The target is a PDZ domain-containing protein from Deinococcus: MNHRGQLRLLRRHQPGHQGLGTTGAWLEPLRDGRGVRCRMAHKGSPAEQAGLRGGDEIVAIDGADVRDTLFHELRLGAAPGVSSTYRVRRASRELDLTVTRVARPG

The starting binder is a nanobody, numbered sequentially along its chain: EVQLVESGGGVVQPGGSLRLSCAASGSISSINTMAWYRQAPGKQRELVALIWDDGETYSADSVKGRFTISRVNAKDTVYLQMNSLRPEDTALYYCYMLEPDGYGTLFYWGQGTLVTVSS

In silico complex, binder last:
Amino acid sequence: MNHRGQLRLLRRHQPGHQGLGTTGAWLEPLRDGRGVRCRMAHKGSPAEQAGLRGGDEIVAIDGADVRDTLFHELRLGAAPGVSSTYRVRRASRELDLTVTRVARPG
Amino acid sequence: EVQLVESGGGVVQPGGSLRLSCAASGSISSINTMAWYRQAPGKQRELVALIWDDGETYSADSVKGRFTISRVNAKDTVYLQMNSLRPEDTALYYCYMLEPDGYGTLFYWGQGTLVTVSS
């Protein structure tokens, strides 16, 4: 189901963004295309308010290790109001941060 | 909104070369990450190469030394130079971009360009 939905989404550029909320974090893959790094958390966003910072590596999402998962295979989206708990490596320590999505602007 | 348009695919013999281009159009942030992915018949989509806004790159082990990703920021264009092509490189090649949207991350896929390597 999920792979088929992702394939249909890739064929139809636009539908993947509708109905999704946002944490306000700009997430990107690490240098081998796997894993997740927060490049920045927008001021005033749920991500910033939860304590996420630029430079953080997200090592797990809702208890699932993501360090070896290709970025495009991750299910990073969910509806407004849905929370995710990010386990974050910051320097030499790890933190659990829970971020609740809000409606995307526009 | 952003559109990605790939070009440069085609049929080539083993050992040949092709250069793929992906042009991005629309309102595009200067801070973005672009990539090439491919999907061969009966296989899952895989990352081929990735380039960040600072010019750092990554290439999958299966193409390292043969494929080179590059970009020209002034043109919002990313390229994939494919040398020493093999039959197993036959796939639909997709351009992919991540960029900020002022409140998170957006991602975009092109429709793909077909590369066929056969004798």
């Amino acid at each position: 189901m999920n792979h088929r939905g992702q394939l249909r989404l890739l064929r139809r550029h636009q539908p993947g963004h509708q109905g999704l909320g946002t944490t306000g974090a700009w997430l990107e893959p690490l240098r081998d295309g796997r894993g997740v790094r927060c490049r920045m958390a927008h001021k005033g966003s749920p991500a910033e308010q939860a304590g996420l910072r630029g430079g953080d590596e997200i090592v797990a999402i809702d208890g699932a290790d993501v360090r070896d998962t290709l970025f495009h295979e991750l299910r990073l989206g969910a509806a407004p109001g849905v929370s995710s708990t990010y386990r974050v490596r910051r320097a030499s320590r790890e933190l659990d941060l829970t971020v609740t999505r809000v409606a995307r602007p526009g | 909104e952003v559109q990605l348009v790939e070009s440069g695919g085609g049929v080539v013999q083993p050992g040949g070369s092709l250069r793929l281009s992906c042009a991005a159009s629309g309102s595009i942030s200067s801070i973005n990450t672009m990539a090439w992915y491919r999907q061969a018949p009966g296989k899952q989509r895989e990352l081929v190469a990735l380039i960040w806004d600072d010019g750092e790159t990554y290439s999958a082990d299966s193409v390292k030394g043969r494929f080179t990703i590059s970009r020209v920021n002034a043109k919002d264009t990313v390229y994939l130079q494919m040398n020493s092509l093999r039959p197993e490189d036959t796939a639909l090649y997709y351009c992919y971009m991540l960029e900020p949207d002022g409140y998170g991350t957006l991602f975009y896929w092109g429709q793909g360009t077909l590369v066929t390597v056969s004798s």

The site centers on a target strand running from Ala25 to Glu28, with neighboring loops and the helical residues Phe71 and His72. The binder's CDR3 lies along the strand, CDR2 meets the target's Pro29 to Asp32, and the framework reaches its His72. All structures and binding effects here come from computation, not measurement. Each candidate changes the template, meaning the best binder so far, and is compared with it.

What does tyrosine in place of Thr105 do in CDR3? Predicted binding is greatly reduced. The threonine rests against the target's Trp26 and hydrogen-bonds to the backbone of its Leu27. The candidate cannot be placed reliably, perhaps because a large ring does not fit so close to the strand.

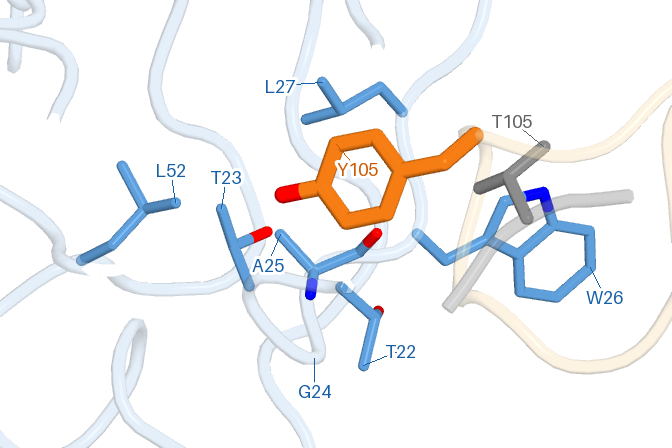
Tyrosine in place of Thr105 is overlaid on the template's pose near target Trp26 and Leu27, with the old side chain gray, the new one orange and target residues blue. The close-ups each come from a single predicted structure, whose polar contacts are dashed; a bond that most other predictions lack is treated as absent in the text.

How does aspartate in place of Phe107 fare? The candidate is expected to be a stronger binder and becomes the template. This CDR3 position keeps its backbone hydrogen bond to the target's His17 while giving up the ring's contact with it, and the pose shifts. A small polar group may suit this spot, though no new contact explains the gain.

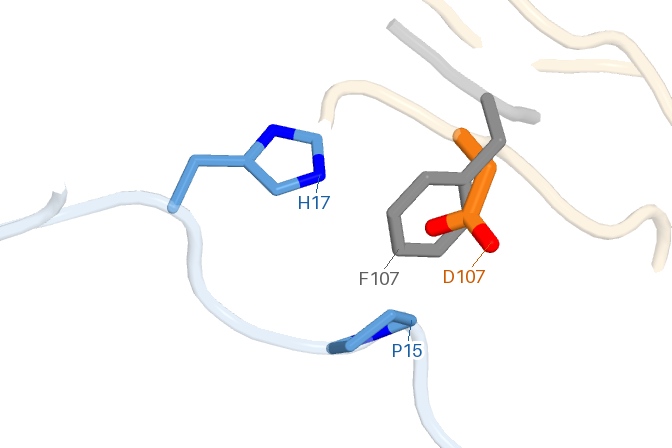
Aspartate in place of Phe107 is shown with target Pro15 and His17.

What follows from aspartate in place of Leu50 and serine in place of Gly102? The pair is predicted to weaken binding severely. In the template, Leu50 in CDR2 leans on the target's Pro29, and Gly102 in CDR3 grazes its His42. No dependable pose emerges, so either a charge at a nonpolar contact or a less flexible loop could be responsible.

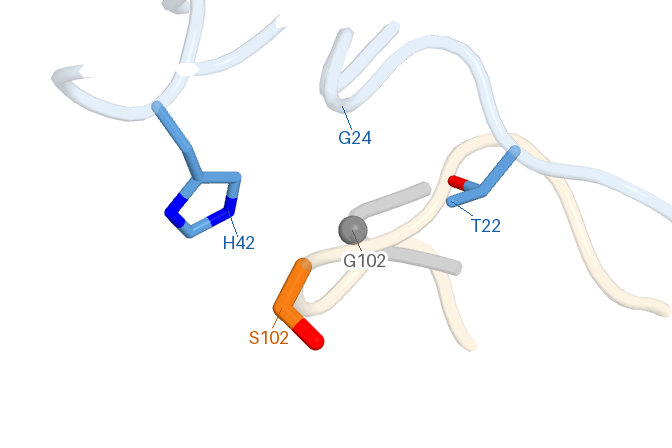
Serine in place of Gly102 is shown with target Thr22, Gly24 and His42.

What about valine in place of Thr33, tryptophan in place of Tyr103 and phenylalanine in place of Asp107? Predicted binding is reduced. Val33 in CDR1 only brushes the target's Pro29, as threonine did, and Phe107 keeps the backbone bond to its His17. Trp103 in CDR3 reaches further than tyrosine, even hydrogen-bonding to the target's His42, but the binder's Leu50 and Trp52 lose interactions with target Pro29. A broader footprint at one position does not guarantee a better design.

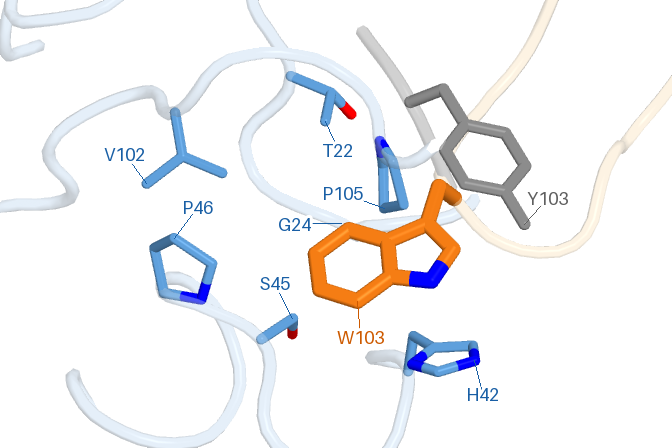
Tryptophan in place of Tyr103 is shown with target Thr22, His42, Pro46 and Pro105.

Does aspartate in place of Glu56 matter? Predicted binding is essentially unchanged, and the template stays. Both acids form a salt bridge from CDR2 to the target's Arg31, and a shift in pose seems to accommodate the shorter one.

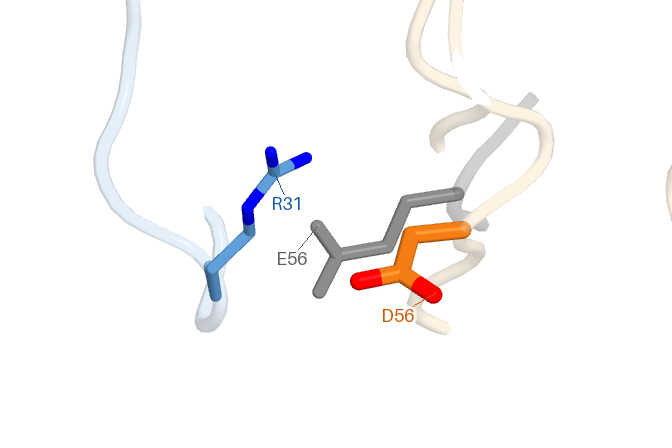
Aspartate in place of Glu56 is shown with target Arg31.

How does CDR3 respond to glutamate in place of Leu98, tryptophan in place of Tyr103 and proline in place of Gly104? This candidate is expected to be a far weaker binder, and its placement is uncertain. In the template, Leu98 meets the target's Phe71, while Tyr103 and Gly104 bond through their backbones to its Thr22. Glutamate brings charge to a hydrophobic contact and proline restricts the backbone, but their effects cannot be separated.

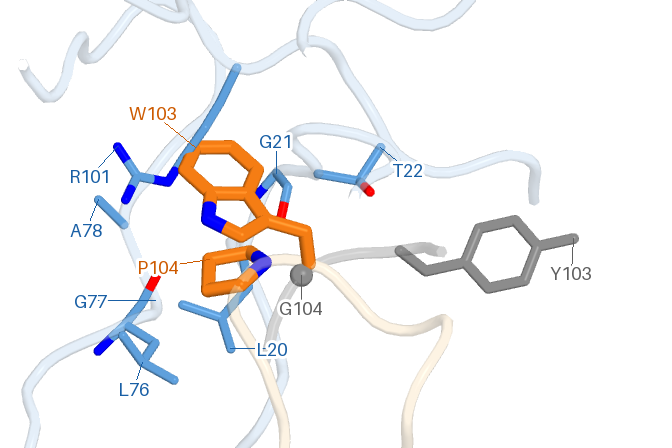
Tryptophan in place of Tyr103 and proline in place of Gly104 are overlaid on the template's pose, with target Leu20, Gly21 and Thr22.

What comes of serine in place of Gly102 with asparagine in place of Tyr103? Together they are predicted to be harmful. Ser102 still skims the target's His42, and Asn103 retains tyrosine's contacts with its Thr22 and Pro105. CDR3 gains hydrogen bonds as the pose moves, but the binder's Leu50 and Trp52 again lose interactions with target Pro29, which may outweigh them.

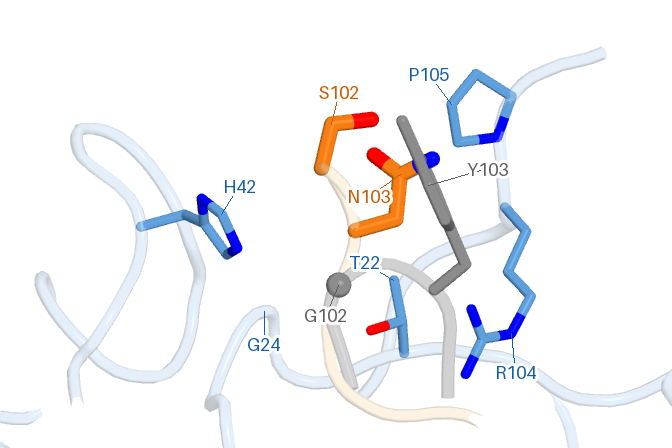
Serine in place of Gly102 and asparagine in place of Tyr103 are shown with target Thr22, His42 and Pro105.

What happens with proline in place of Ile31, leucine in place of Gly102 and lysine in place of Gly104? Predicted binding is sharply reduced. Ile31 in CDR1 and Gly102 had only light contact with the target's Trp26 and His42, respectively, and Gly104 bonded to its Thr22. The candidate finds no trustworthy pose, possibly because the changes restrict the shapes both loops can adopt.

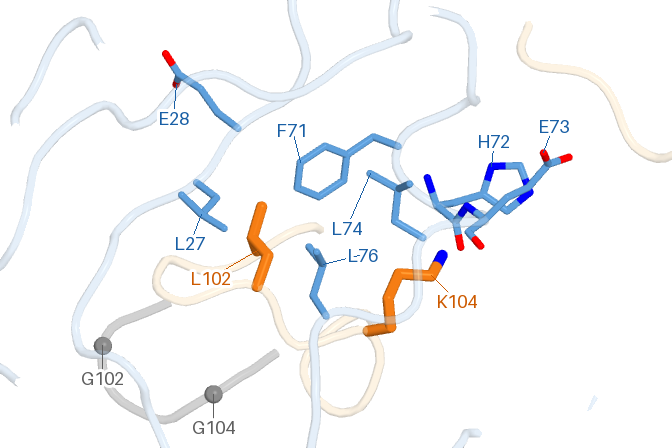
Leucine in place of Gly102 and lysine in place of Gly104 are overlaid on the template's pose, with target Leu27, Glu28, Phe71 and His72.

What is the effect of phenylalanine in place of Tyr96? It is predicted to weaken binding. Tyrosine, at the base of CDR3, sits against the target's His72, whereas phenylalanine makes no lasting contact. The pose shifts and CDR2 loses interactions with target Pro29. Only a hydroxyl has been removed, so that group probably helps seat the binder.

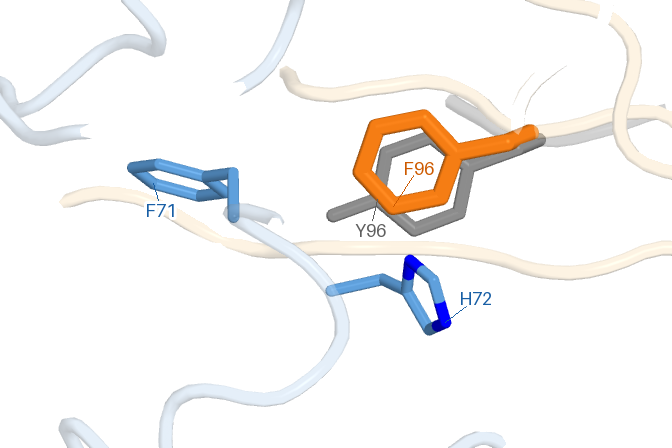
Phenylalanine in place of Tyr96 is shown with target Phe71 and His72.

And arginine in place of Leu98? The change is predicted to be very harmful. Arginine still reaches the target's Phe71, but the pose moves, costing the binder's Trp52 its hydrogen bond to target Pro29 and its Tyr108 a contact with target His17. This spot appears to prefer a compact hydrophobic side chain to a charged one.

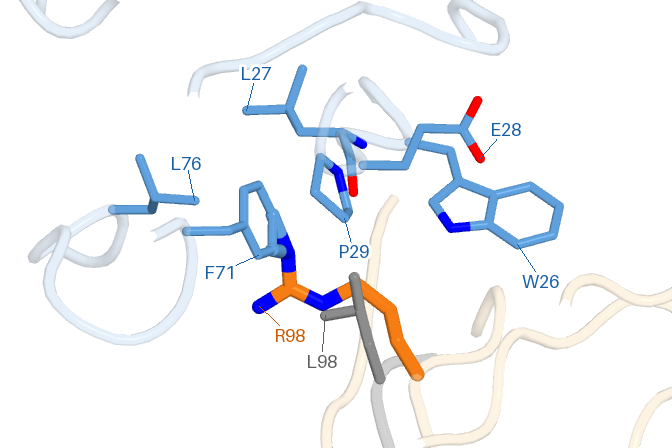
Arginine in place of Leu98 is shown with target Trp26, Pro29 and Phe71.

Where do isoleucine in place of Glu99 and aspartate in place of Pro100 lead? Predicted binding is improved, and this CDR3 pair enters the template. Position 99 has no consistent target contact before or after. Asp100 keeps proline's contact with the target's Trp26 and adds a hydrogen bond to its His42. In the shifted pose, the binder's Ser30 and Asn32 also meet target Trp26, and its Gly104 bonds to target Arg104. Aspartate is the more visible contributor, but isoleucine could help shape the loop.

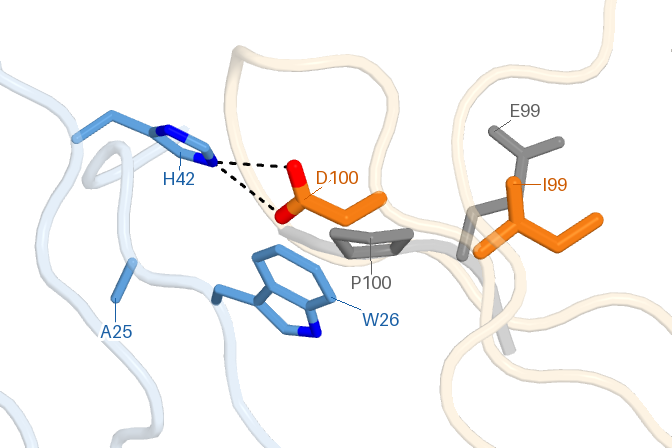
Isoleucine in place of Glu99 and aspartate in place of Pro100 are shown with target Ala25, Trp26 and His42.

What results from tryptophan in place of Tyr58 and valine in place of Asp101? A much weaker binder is expected. Trp58 in CDR2 preserves tyrosine's contacts with the target's Arg31 and Asp32. Val101 in CDR3, however, forfeits the salt bridge to target Arg104, and the backbone bond from the binder's Gly104 to that arginine goes too. The missing charge is the likelier cause, though it is not tested alone.

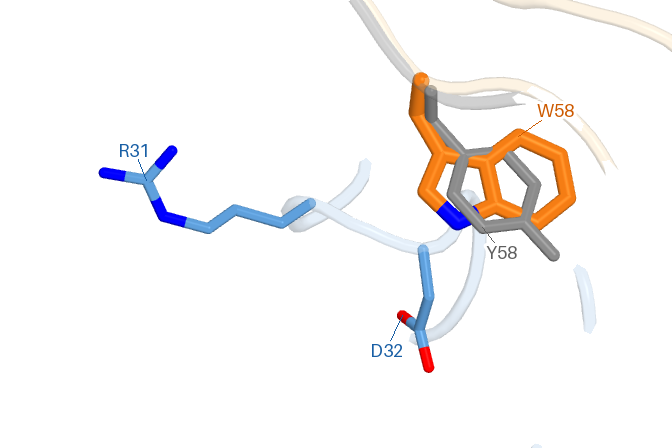
Tryptophan in place of Tyr58 is shown with target Arg31 and Asp32.

How do valine in place of Thr33 and tryptophan in place of Tyr103 behave on this template? They are predicted to be harmless, with no clear gain, and are not kept. Val33 sits more fully against the target's Pro29 and Trp103 adds a backbone bond to its Arg104, while the binder's Trp52 loses its bond to target Pro29. This points to Phe107 as the liability when these changes appeared earlier, although the template differed then.

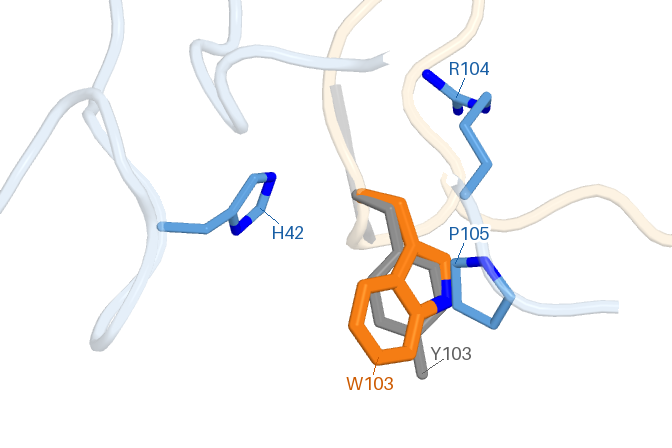
Tryptophan in place of Tyr103 is shown with target His42, Arg104 and Pro105.

What of threonine in place of Asn32, valine in place of Thr33 and aspartate in place of Glu56? The set is predicted to strengthen binding, and all three are carried forward. In CDR1, Asn32 hydrogen-bonded to the target's Glu28, whereas Thr32 bonds to its Trp26 and rests against Glu28. Val33 fits against target Pro29, and Asp56 gives up the salt bridge to target Arg31. The latter two changes appeared in neutral candidates, which hints at threonine without isolating it.

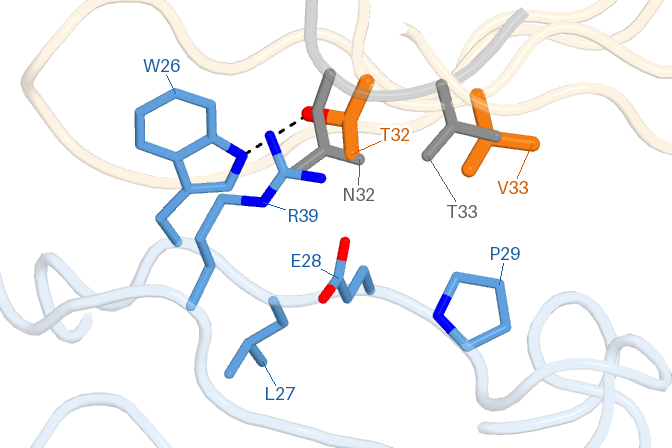
Threonine in place of Asn32 and valine in place of Thr33 are shown with target Trp26, Glu28 and Pro29.

What do isoleucine in place of Tyr58, alanine in place of Tyr96 and glutamate in place of Thr105 bring? Predicted binding is heavily reduced. Ile58 loses contact with the target's Arg31, and Ala96 scarcely reaches its His72. Glu105 still bonds to target Leu27 but lacks threonine's backbone pairing with target Ala25. Separate parts of the interface thin out, and new polar contacts elsewhere apparently cannot compensate.

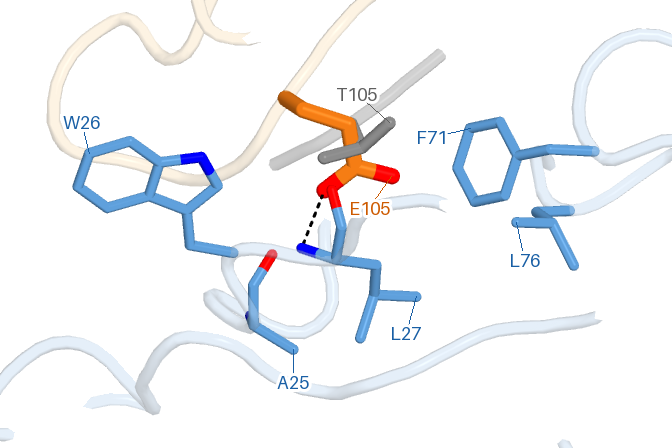
Glutamate in place of Thr105 is shown with target Ala25, Trp26 and Leu27.

How about serine in place of Leu50, proline in place of Asp100 and valine in place of Gly104? The candidate is expected to be a weaker binder. Position 50 remains marginal, Pro100 lacks the bond to the target's His42, and Val104 moves its backbone bond from target Arg104 to Trp26. The binder's Ser30 and Thr32 also lose their hold on target Trp26, a plausible part of the cost.

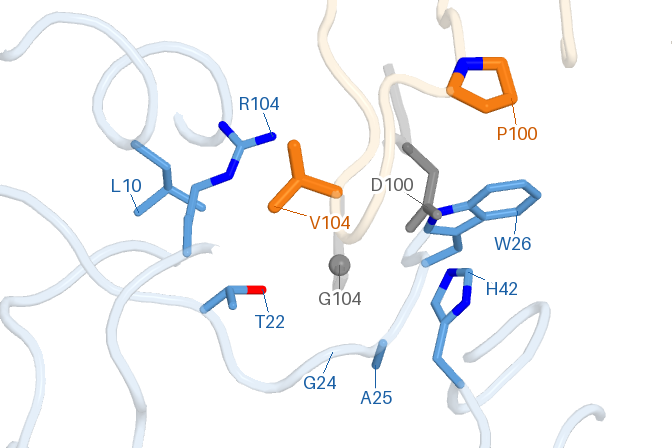
Proline in place of Asp100 and valine in place of Gly104 are shown with target Trp26, His42 and Arg104.

What does arginine in place of Thr32 do? It is predicted to be harmful. Arginine forms a salt bridge with the target's Glu28 but drops threonine's hydrogen bond to its Trp26, and the binder's Val33 slips off target Pro29. The new charge also lies near the target's Arg31 and Arg39, so repulsion may offset the salt bridge.

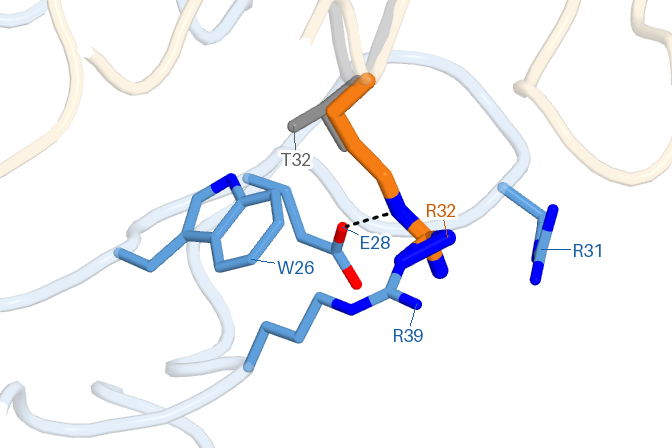
Arginine in place of Thr32 is shown with target Trp26, Glu28, Arg31 and Arg39.

The best design overall carries Thr32, Val33, Asp56, Ile99, Asp100 and Asp107, and is expected to be a much stronger binder than the starting nanobody: EVQLVESGGGVVQPGGSLRLSCAASGSISSITVMAWYRQAPGKQRELVALIWDDGDTYSADSVKGRFTISRVNAKDTVYLQMNSLRPEDTALYYCYMLIDDGYGTLDYWGQGTLVTVSS

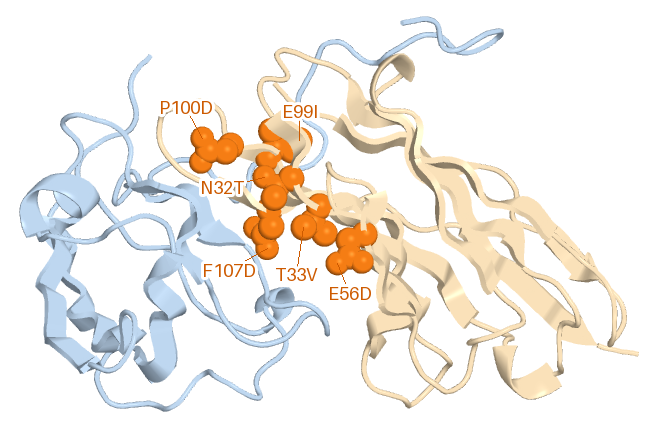
The final complex is shown with the target pale blue, the binder pale orange and the side chains that differ from the start as orange spheres.

The predictions favor a binder that fits closely along the target's strand, with compact polar residues: Thr105 bonding to target Ala25 and Leu27, Thr32 to target Trp26, and Asp100 to target His42. They favor hydrophobic Leu98 against target Phe71, Val33 and Trp52 against target Pro29, and Tyr96 beside target His72. The binder's Asp53 and Asp101 supply acids for the target's Arg39 and Arg104, and aspartate is preferred to phenylalanine at binder position 107. Binder position 56 accepts either acid, and 103 can take tyrosine or tryptophan.

The predictions disfavor, in the binder, a bulky ring at 105, charge at 98, arginine at 32 and loss of the Tyr96 hydroxyl. Its Gly102, Gly104 and Asp101 also seem worth keeping, though each was replaced only alongside other changes.